# Editing a minibinder against a ketosteroid isomerase-like protein

The surface covered by this binder is mostly strand and loop, with a helix at one edge. It is a mixed patch: charged side chains of both signs stand around a small nonpolar area, and stretches of backbone lie open to hydrogen bonding. The target is the ketosteroid isomerase-like protein from Azospirillum, and the binder is a 78-residue minibinder built of four helices. The structures and outcomes given here are all model predictions; nothing was measured in a laboratory.

Target sequence: MLRNDDDHQLVAKAVAALRDAMLAGDGATLQAMTMDQLTYGHSNSRLEDKAGFVGSLDGKNAFKALDLSDHAIQVVGDVAIARHTFDCVNNLADGKTSTAHIKVLQVWTKVDGSWKLLARQASPLPA

Starting design, the first parent sequence: SKEALKKRKKLLKELFADKNFFKRVKKEPELAKDLKELMKLKKKAEKYDKAGDDEKYSETAEQAIDLINKMQAFLFGG

Folding the sequences together gives this model.
């Protein structure tokens, strides 16, 4: 029987794959890895639905860099809580950039053997 | 320079053609003042372009791009 160690690894891989898809602007992968019921909260408290989240990234070079660190993953049955530090460099127009340094909570749910993102919320970290 | 001006005109045209960006901006009450200011900057840039005032066009376009970037960071950052 596959146990929490296997699910823990699967969730960790899903977190990494989501980060890779976000960095790549890979809308097809973002669509496949997220629940239709997704709520995506930004560090400024804006909420987006799945269409907003995928649409903001699909086919775009939104991130110059995106690094996740300080991972903590807890699996409770078919639900997983992933927490990490999220450091990014956003591409802006005219060759300019901005940065974010935020703490992220992700809620994952297991659907037909695959882990899909159900919710994400970010909050600012102190400078 | 003539090359920098050409690039800036092209960039500004592309930014104002981004329908997804403006669709999202119009839904955000916090961005209403910024949108109003951005539209003023657009008209001002068009005026200077027609007048052939390259220096004021470039300055106005830079202000519009900076405001767009600020609004973008609000919508899609982090």
């Amino acid at each position: 029987m596959l146990r929490n160690d296997d699910d823990h690894q699967l969730v960790a891989k899903a977190v990494a794959a989501l980060r890779d898809a976000m960095l790549a602007g890979d809308g097809a992968t973002l669509q496949a890895m997220t629940m239709d019921q997704l709520t995506y909260g930004h560090s400024n408290s804006r909420l987006e639905d799945k269409a907003g989240f995928v649409g903001s990234l699909d086919g775009k070079n939104a991130f110059k860099a995106l690094d996740l660190s300080d991972h903590a993953i807890q699996v409770v049955g078919d639900v997983a809580i992933a927490r990490h530090t999220f450091d990014c460099v956003n591409n802006l127009a005219d060759g300019k950039t901005s940065t974010a340094h935020i703490k992220v909570l992700q809620v994952w749910t297991k659907v037909d053997g695959s882990w899909k993102l159900l919710a994400r919320q970010a909050s600012p970290l102190p400078a | 320079s003539k090359e920098a001006l050409k690039k800036r005109k092209k960039l500004l045209k592309e930014l104002f053609a981004d329908k997804n960006f403006f669709k999202r901006v119009k839904k955000e009450p916090e961005l209403a003042k910024d949108l109003k200011e951005l539209m003023k900057l657009k008209k001002k840039a068009e005026k200077y372009d027609k007048a052939g005032d390259d220096e004021k066009y470039s300055e106005t376009a830079e202000q519009a791009i900076d405001l767009i970037n600020k609004m973008q960071a609000f919508l899609f950052g982090g």

In the starting model, helix 4 of the binder did much of the work. Its I65 lay against the target's D94, its D66 formed a salt bridge with K96, and its N69 sat on L92 and A93. The end of that helix and the two glycines after it ran past the target's H42, N44 and R46. Helix 1 added R8, in a salt bridge with D94, along with L11 and L15. Helix 2 and the loop after it placed R24 and E28 near the target's R46 and E48.

## 1. R24K and F74Y

The first trial changed two binder positions. On helix 2, R24 formed a salt bridge with the target's E48 and lay against G52, although the like-charged R46 was close by. Near the end of helix 4, F74 made a backbone hydrogen bond to the target's N44 and rested its ring on R46.

In the R24K, F74Y variant, the bond with the target was predicted to be far stronger than in the parent sequence. Both edits were carried forward.

K24 kept the salt bridge with E48 and gained a side-chain hydrogen bond to the backbone of G52. Y74 kept its backbone bond and now rested on N44. Nearby, F76 moved from S56 to N90 and L92, Q72 reached L92, and E28 lost its salt bridge with R46. A likely factor is that tyrosine keeps the ring while adding a polar hydroxyl, which suits a polar neighbor such as N44. The two edits were never separated, so neither earns the credit alone.

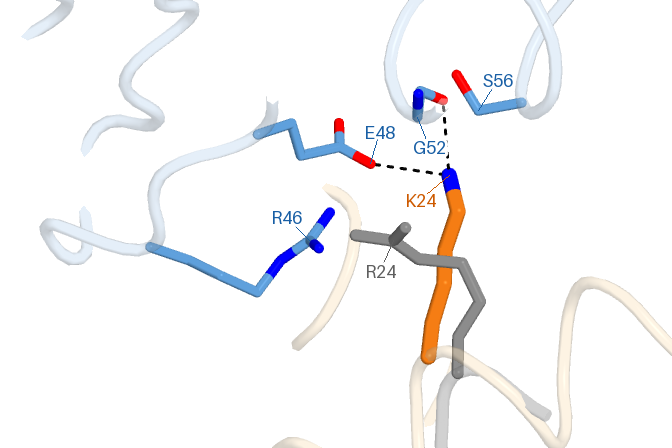
Close-up of R24K, with the old side chain in gray, the new one in orange and the target's R46, E48, G52 and S56 in blue. The close-ups each come from a single predicted structure, whose polar contacts are dashed; a bond that most other predictions lack is treated as absent in the text.

## 2. I65V and N69E

Both edits fell on helix 4 of the binder. I65 lay against the target's D94. N69 sat on L92 and A93, and its side chain hydrogen-bonded to the backbone of A93.

Binding to the target after I65V and N69E: much reduced, tentatively, by the model's prediction. The parent sequence was kept.

V65 still met D94. E69 formed a salt bridge with the target's K96 and touched L92, but its negative charge now sat close to D94. That repulsion may have cost more than the salt bridge returned, though the share owed to I65V is unknown.

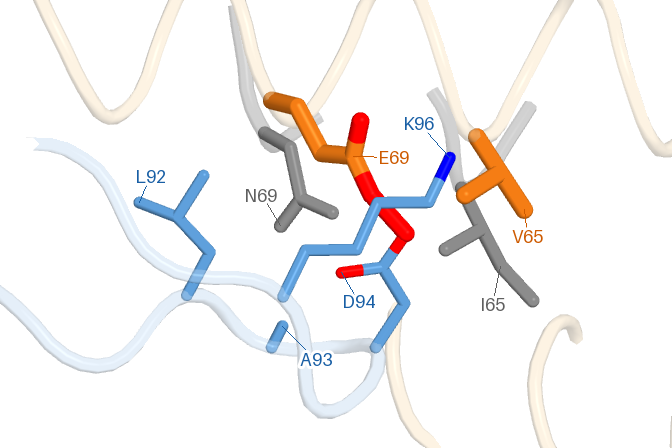
Close-up of N69E and I65V beside the target's L92, A93, D94 and K96.

## 3. L11I and N69H

L11, on helix 1 of the binder, lay against the target's D94. N69 still held its place on L92 and A93, with its hydrogen bond to the A93 backbone.

L11I with N69H was predicted to weaken binding to the target by a large margin, and neither edit was kept.

The model could not place the altered binder reliably, so there were no new contacts to interpret. The reason for the loss remains open.

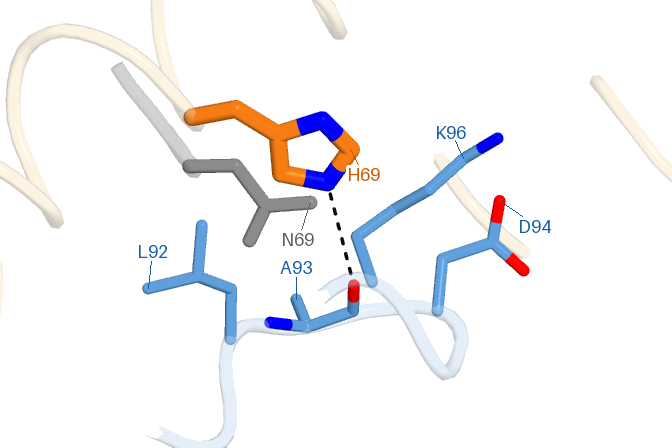
Close-up of N69H with the target's L92, A93, D94 and K96.

## 4. D18S and L75V

D18, in the loop after helix 1, came only lightly near the target's K60. L75, near the end of helix 4, made a backbone hydrogen bond to the target's R46 and covered part of it with its side chain.

Entry D18S, L75V — predicted effect: unfavorable for binding. The parent sequence did not change.

S18 had no lasting contact with the target. V75 kept the backbone bond, but its side chain no longer rested on R46. Valine is smaller than leucine, and the lost coverage may be part of the explanation.

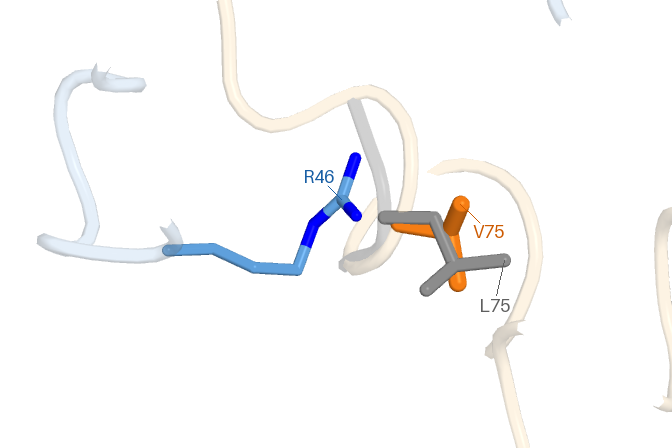
Close-up of L75V at the target's R46.

## 5. A73K and L75Y

A73, on helix 4, made slight contact with the target's L92 and S98. L75 was again the neighbor of R46, through both its backbone and its side chain.

In silico, A73K with L75Y should lower affinity for the target considerably. Both edits were dropped.

K73 lay against S98, and Y75 kept both of leucine's contacts with R46. The visible loss was next door, where the binder's F76 no longer touched the target's L92. Losing that nonpolar contact may have hurt, but the pair does not show which edit was responsible.

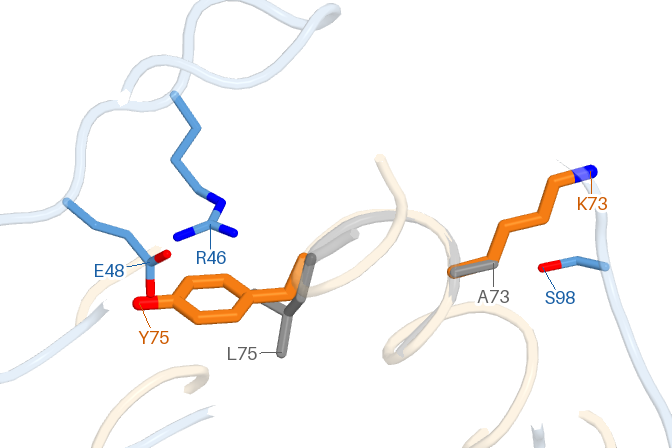
Close-up of L75Y and A73K with the target's R46, E48 and S98.

## 6. Q63K and G78I

Q63, on helix 4, had no lasting contact with the target. G78, the last residue of the binder, only brushed N44.

In the Q63K, G78I variant, the bond with the target was predicted to be weaker than in the parent sequence, which therefore stood.

K63 also stayed clear of the target. I78 skimmed N44, N90, S98, T99 and A100 without settling firmly on any of them, and E28 regained its salt bridge with R46. On paper the interface had gained, so the contacts do not explain the result.

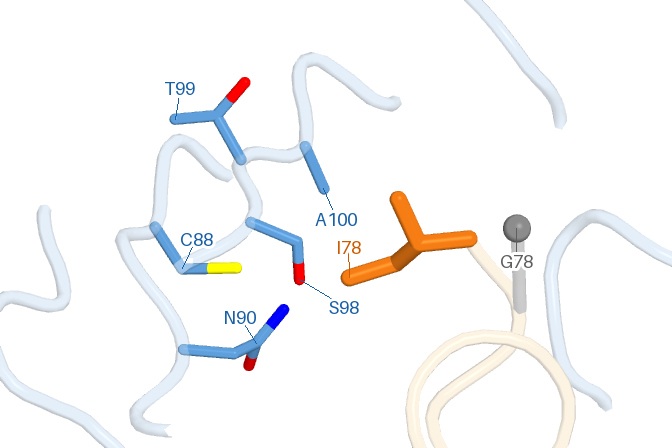
Close-up of G78I near the target's C88, N90, S98, T99 and A100.

## 7. K24Q and A32P

K24 held its salt bridge with the target's E48 and its hydrogen bond to the G52 backbone, with R46 close by. A32, on helix 3 of the binder, did not touch the target.

Binding to the target after K24Q and A32P: reduced, tentatively, in the prediction. K24 and A32 stayed in the parent sequence.

Q24 hydrogen-bonded to R46, but the contacts with E48 and G52 were gone. Elsewhere, I65 lost D94, and F76 left N90 and L92 for S56. Glutamine has no charge to pair with E48, which is one plausible cost. P32 still made no contact, and its own effect cannot be read from this trial.

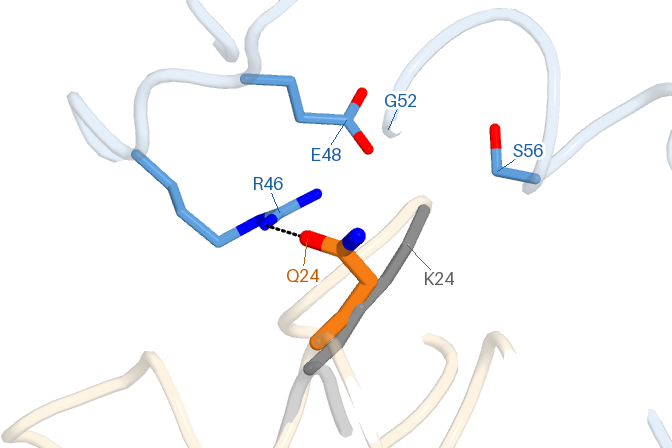
Close-up of K24Q with the target's R46, E48, G52 and S56.

## 8. N20F and Y74E

N20, at the start of helix 2, hydrogen-bonded through its side chain to the backbone of the target's G55. Y74 met N44 with both its backbone and its ring.

N20F with Y74E was predicted to weaken binding to the target strongly. Neither entered the parent sequence.

F20 lay against G55 and S56 but gave up the hydrogen bond. E74 kept only its backbone bond to N44. Contacts also vanished from K24 to G52, from I65 to D94 and from Q72 to L92. Phenylalanine cannot replace asparagine's side-chain hydrogen bond, which may account for some of the loss.

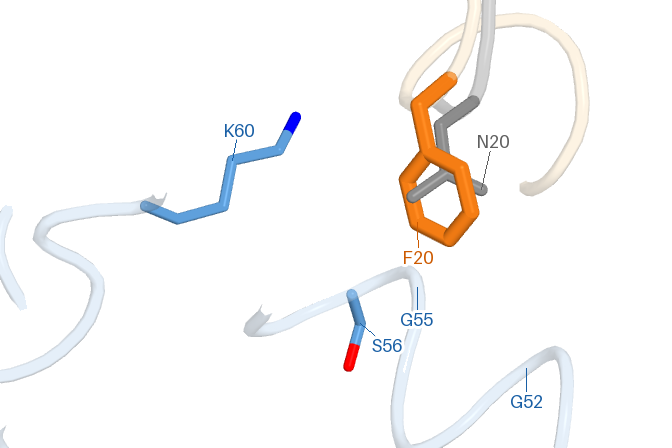
Close-up of N20F with the target's G52, G55, S56 and K60.

## 9. L75F and G78M

This trial returned to the end of the binder. L75 held R46 through its backbone and side chain, and G78 lightly touched N44.

Entry L75F, G78M — predicted effect: strongly unfavorable for binding. The parent sequence carried on unaltered.

F75 kept both contacts with R46, and M78 gained a backbone hydrogen bond to the target's S43. Against that, K24 lost the G52 backbone, E28 lost its contact with R46, and Q72 lost L92. The bulkier side chains may have disturbed these neighbors, though the model does not show which edit did so.

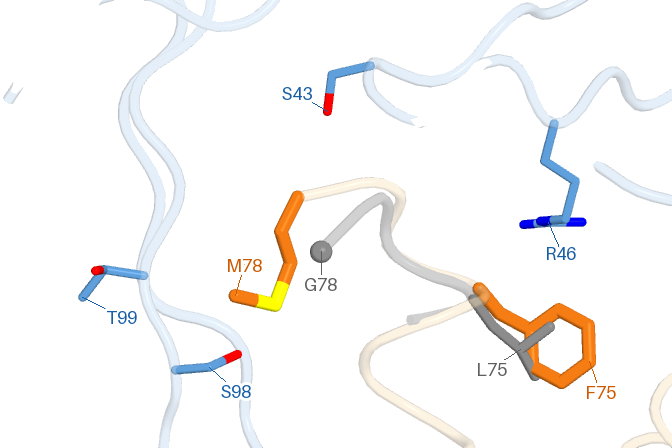
Close-up of G78M and L75F with the target's S43, R46, S98 and T99.

## 10. N20S and L75Y

N20 supplied its hydrogen bond to the G55 backbone, and L75 its two contacts with R46.

In silico, N20S with L75Y should lower affinity for the target. The parent sequence was retained.

S20 no longer reached the target. Y75 kept leucine's contacts and added a side-chain hydrogen bond to R46. The binder as a whole shifted, however, and K24 lost E48 and G52 altogether. Serine's shorter side chain may have been unable to span the gap to G55; whether this caused the shift is uncertain.

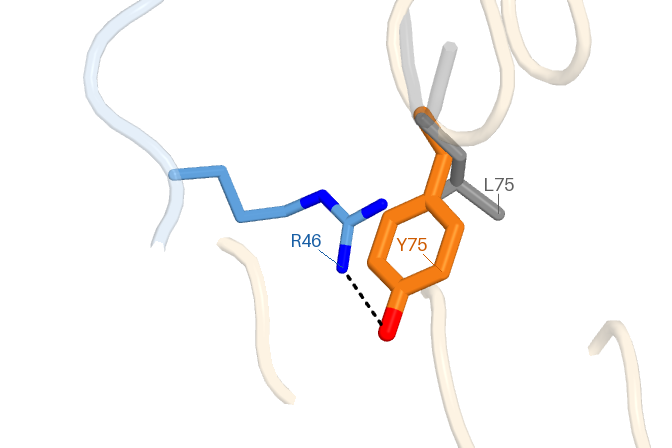
Close-up of L75Y at the target's R46.

## 11. E28R and D66S

E28, in the loop after helix 2, rested on the target's R46. D66, on helix 4, came lightly near K96.

In the E28R, D66S variant, the bond with the target was predicted to be far weaker than in the parent sequence. E28 and D66 were both retained.

R28 hydrogen-bonded to the backbone of N44 but no longer covered R46. S66 made no lasting contact. K24 lost both E48 and G52, and the side chain of L75 came away from R46. A positive charge at position 28 is a poor match for the positive R46, which probably contributed.

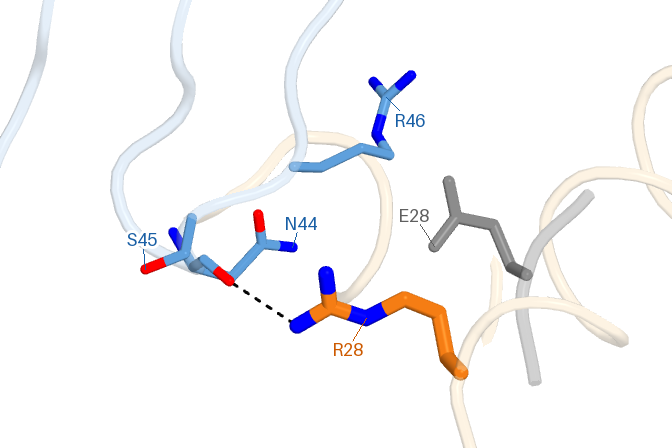
Close-up of E28R with the target's N44, S45 and R46.

## 12. G77N and G78Q

Both closing glycines of the binder were replaced. G77 made a backbone hydrogen bond to the target's S43, while G78 just touched N44.

Binding to the target after G77N and G78Q: much reduced, tentatively, as predicted. The glycines stayed.

The new model was rich in contacts. N77 bonded to H42, S43 and N44, and Q78 lay against F63, F86 and A100 while hydrogen-bonding to N90 and R120. F76 lost N90. So many gains beside so large a predicted loss leave the contacts unable to explain the result.

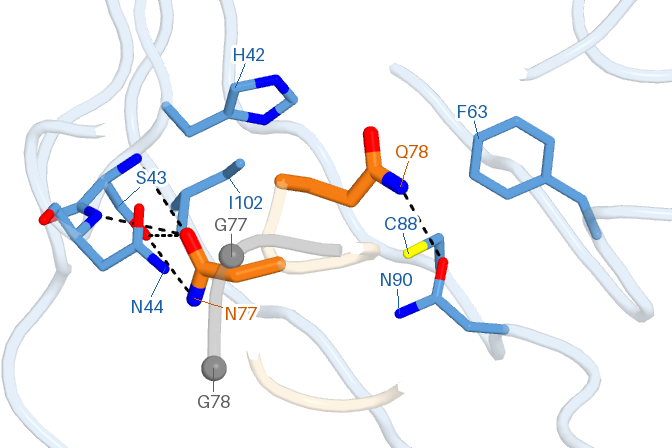
Close-up of G78Q and G77N, with the old binder laid onto the new pose, beside the target's H42, S43, N44, F63, C88, N90 and I102.

## 13. L15F and F76Y

L15, on helix 1, lay against the target's A93. F76, at the end of helix 4, made a backbone hydrogen bond to H42 and set its ring against N90 and L92.

L15F with F76Y was predicted to weaken binding to the target by a wide margin, and the parent sequence was left alone.

F15 still met A93. Y76 swung over to S56, losing H42, N90 and L92. G77 lost its backbone bond to S43 and Q72 its contact with L92, although E28 regained its salt bridge with R46. Tyrosine's polar hydroxyl may have suited the nonpolar L92 less well, but L15F could also have played a part.

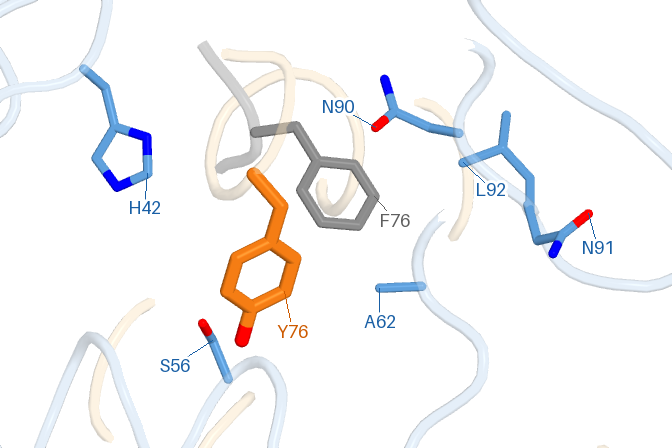
Close-up of F76Y with the target's H42, S56, A62, N90, N91 and L92.

## 14. E28K and G77Y

E28 lay on the target's R46, and G77 held S43 through its backbone.

Entry E28K, G77Y — predicted effect: strongly unfavorable for binding. Both original residues remained.

K28 still lay on R46, now as one positive charge against another. Y77 skimmed S43, N44, A100 and I102, but the backbone bond to S43 was gone, as was K24's bond to the G52 backbone. The like charges at R46 offer one plausible reason; the tyrosine may offer another.

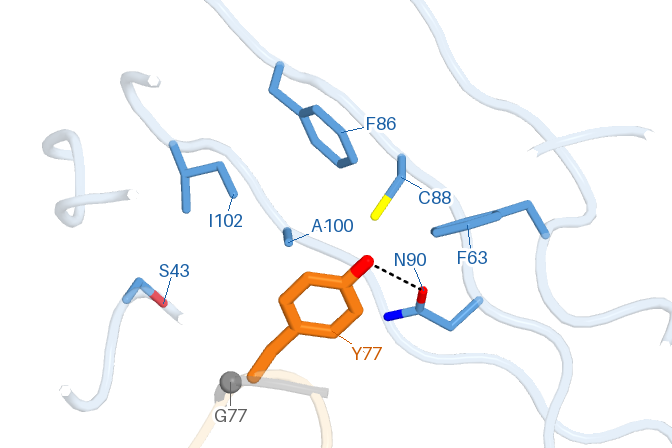
Close-up of G77Y with the target's S43, F63, F86, C88, N90, A100 and I102.

## 15. I65H and F76L

On helix 4, I65 rested against the target's D94. F76 bonded to H42 through its backbone and covered N90 and L92 with its ring.

In silico, I65H with F76L should lower affinity for the target substantially. The parent sequence went on without them.

As with L11I and N69H, the model did not settle on a trustworthy placement. No contact can be credited or blamed.

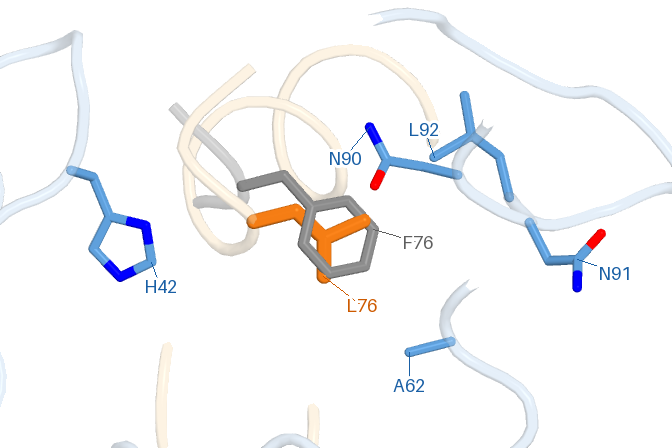
Close-up of F76L with the target's H42, A62, N90, N91 and L92.

## 16. N69A and F76R

Two helix 4 positions were edited again. N69 sat on L92 and A93 and hydrogen-bonded to the A93 backbone. F76 had its backbone bond to H42 and its ring on N90 and L92.

In the N69A, F76R variant, the bond with the target was predicted to be stronger than in the parent sequence. Both edits were carried forward, joining K24 and Y74.

R76 kept the backbone bond to H42, and its side chain hydrogen-bonded to the backbone of the target's A62 and N91 while lying along A62 and N90. A69 touched L92 and K96. Q72 took up a hydrogen bond to the A93 backbone, and E28 regained its salt bridge with R46. Arginine is long and polar enough to serve exposed backbone, a likely source of the gain, but the two edits were not tested apart.

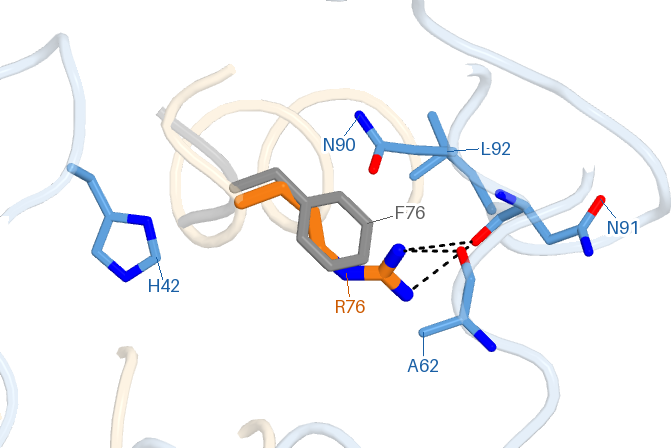
Close-up of F76R with the target's H42, A62, N90, N91 and L92.

## 17. E28M and I65L

In the updated parent sequence, E28 both covered R46 and formed a salt bridge with it. I65 lay against D94 as before.

Binding to the target after E28M and I65L: reduced, tentatively, according to the model. Neither edit was adopted.

M28 still covered R46, and L65 still met D94. The uncharged methionine could not form the salt bridge, which is the clearest likely cost.

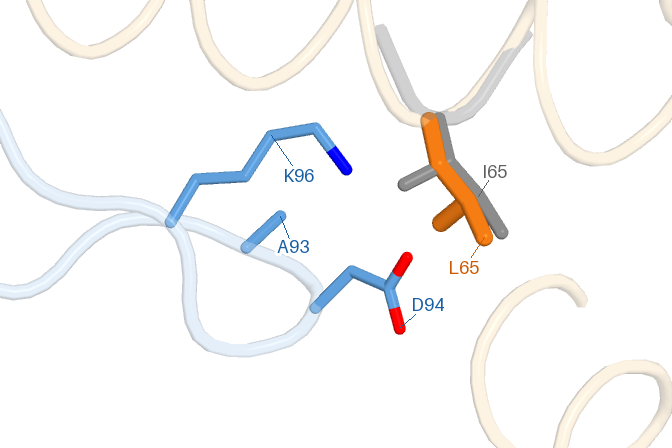
Close-up of I65L with the target's A93, D94 and K96.

## 18. Q72V and R76H

Q72, on helix 4, lay against the target's L92 and A93 and hydrogen-bonded to the A93 backbone. R76 reached the backbone of A62 and N91, as well as making its own backbone bond to H42.

Q72V with R76H was predicted to weaken binding to the target greatly. The parent sequence kept Q72 and R76.

V72 touched only L92. H76 kept its backbone bond to H42 and its contact with N90 but lost A62 and N91. Both edits removed side-chain hydrogen bonds to the target's backbone, which fits the predicted loss.

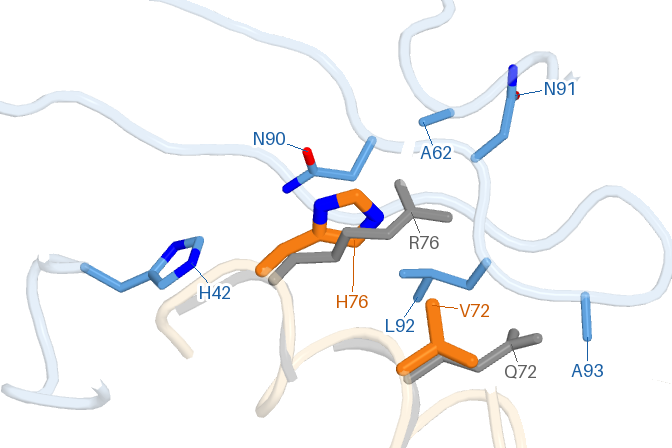
Close-up of R76H and Q72V with the target's H42, A62, N90, N91, L92 and A93.

## 19. L11M and Y74L

L11 rested against D94 from helix 1. Y74 held N44 with its backbone and its ring.

Entry L11M, Y74L — predicted effect: strongly unfavorable for binding. The parent sequence was unchanged.

M11 still met D94. L74 kept the backbone bond to N44, but its side chain no longer lay there. Leucine has neither the ring nor the hydroxyl of tyrosine, a plausible cause if Y74L was the damaging edit.

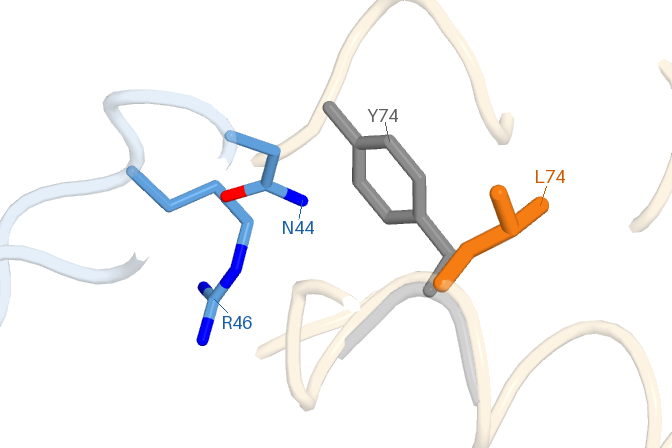
Close-up of Y74L with the target's N44 and R46.

## The best design

The overall best was the sequence from trial 16, which carries R24K, F74Y, N69A and F76R. It was predicted to bind far more strongly than the starting design, and the model placed its interface with confidence.

Best design: SKEALKKRKKLLKELFADKNFFKKVKKEPELAKDLKELMKLKKKAEKYDKAGDDEKYSETAEQAIDLIAKMQAYLRGG

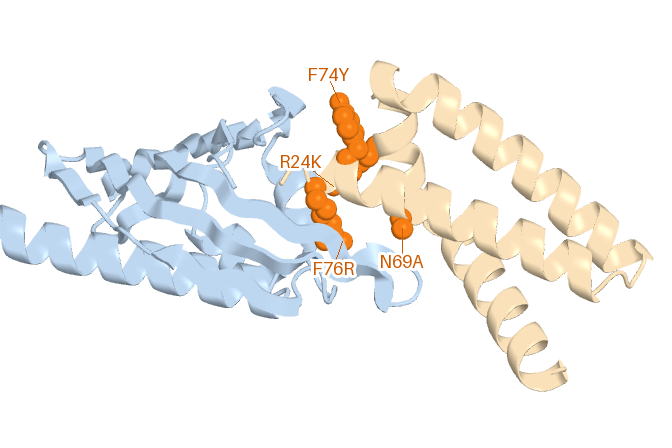
The whole final complex, with the target in pale blue, the binder in pale orange and the side chains that differ from the start as orange spheres.

## What this target wants from a binder

The predictions favor a binder whose fourth helix lies along the target's strands and whose end follows the stretch from H42 to R46. Position 76 gives the fullest lesson. Arginine, which reached the backbone of A62 and N91, was favored there, while phenylalanine, tyrosine, leucine and histidine all belonged to weaker predicted designs. Position 74 favors tyrosine beside N44 over phenylalanine, glutamate or leucine. Each of these changes came with a partner, so the preferences are likely rather than proven.

Charge should match the target's own. Near R46, position 28 favors glutamate: arginine, lysine and methionine all came with predicted losses. Near E48, position 24 favors lysine, which also reached the G52 backbone. By D94, a new negative charge looks risky, as N69E suggested, and position 69 did best as a small alanine.

Beside that alanine, glutamine at position 72 both touched L92 and A93 and bonded to the A93 backbone; the one trial with valine there fared much worse. Asparagine at position 20, bonded to the G55 backbone, was also best left in place.

The remaining nonpolar positions favor what they already had. L11, L15, I65 and L75 were each part of losing trials when changed, even to similar residues. At position 75, a smaller valine and larger aromatics all accompanied losses. The closing glycines, 77 and 78, also appear best left alone, since larger residues there coincided with losses even when they added contacts.

That last point is the broadest caution. More contacts did not reliably mean stronger predicted binding. The predictions favor keeping the matched charges and the bonds to exposed backbone, and avoiding like charges near R46 and D94 and extra bulk at the end of the binder.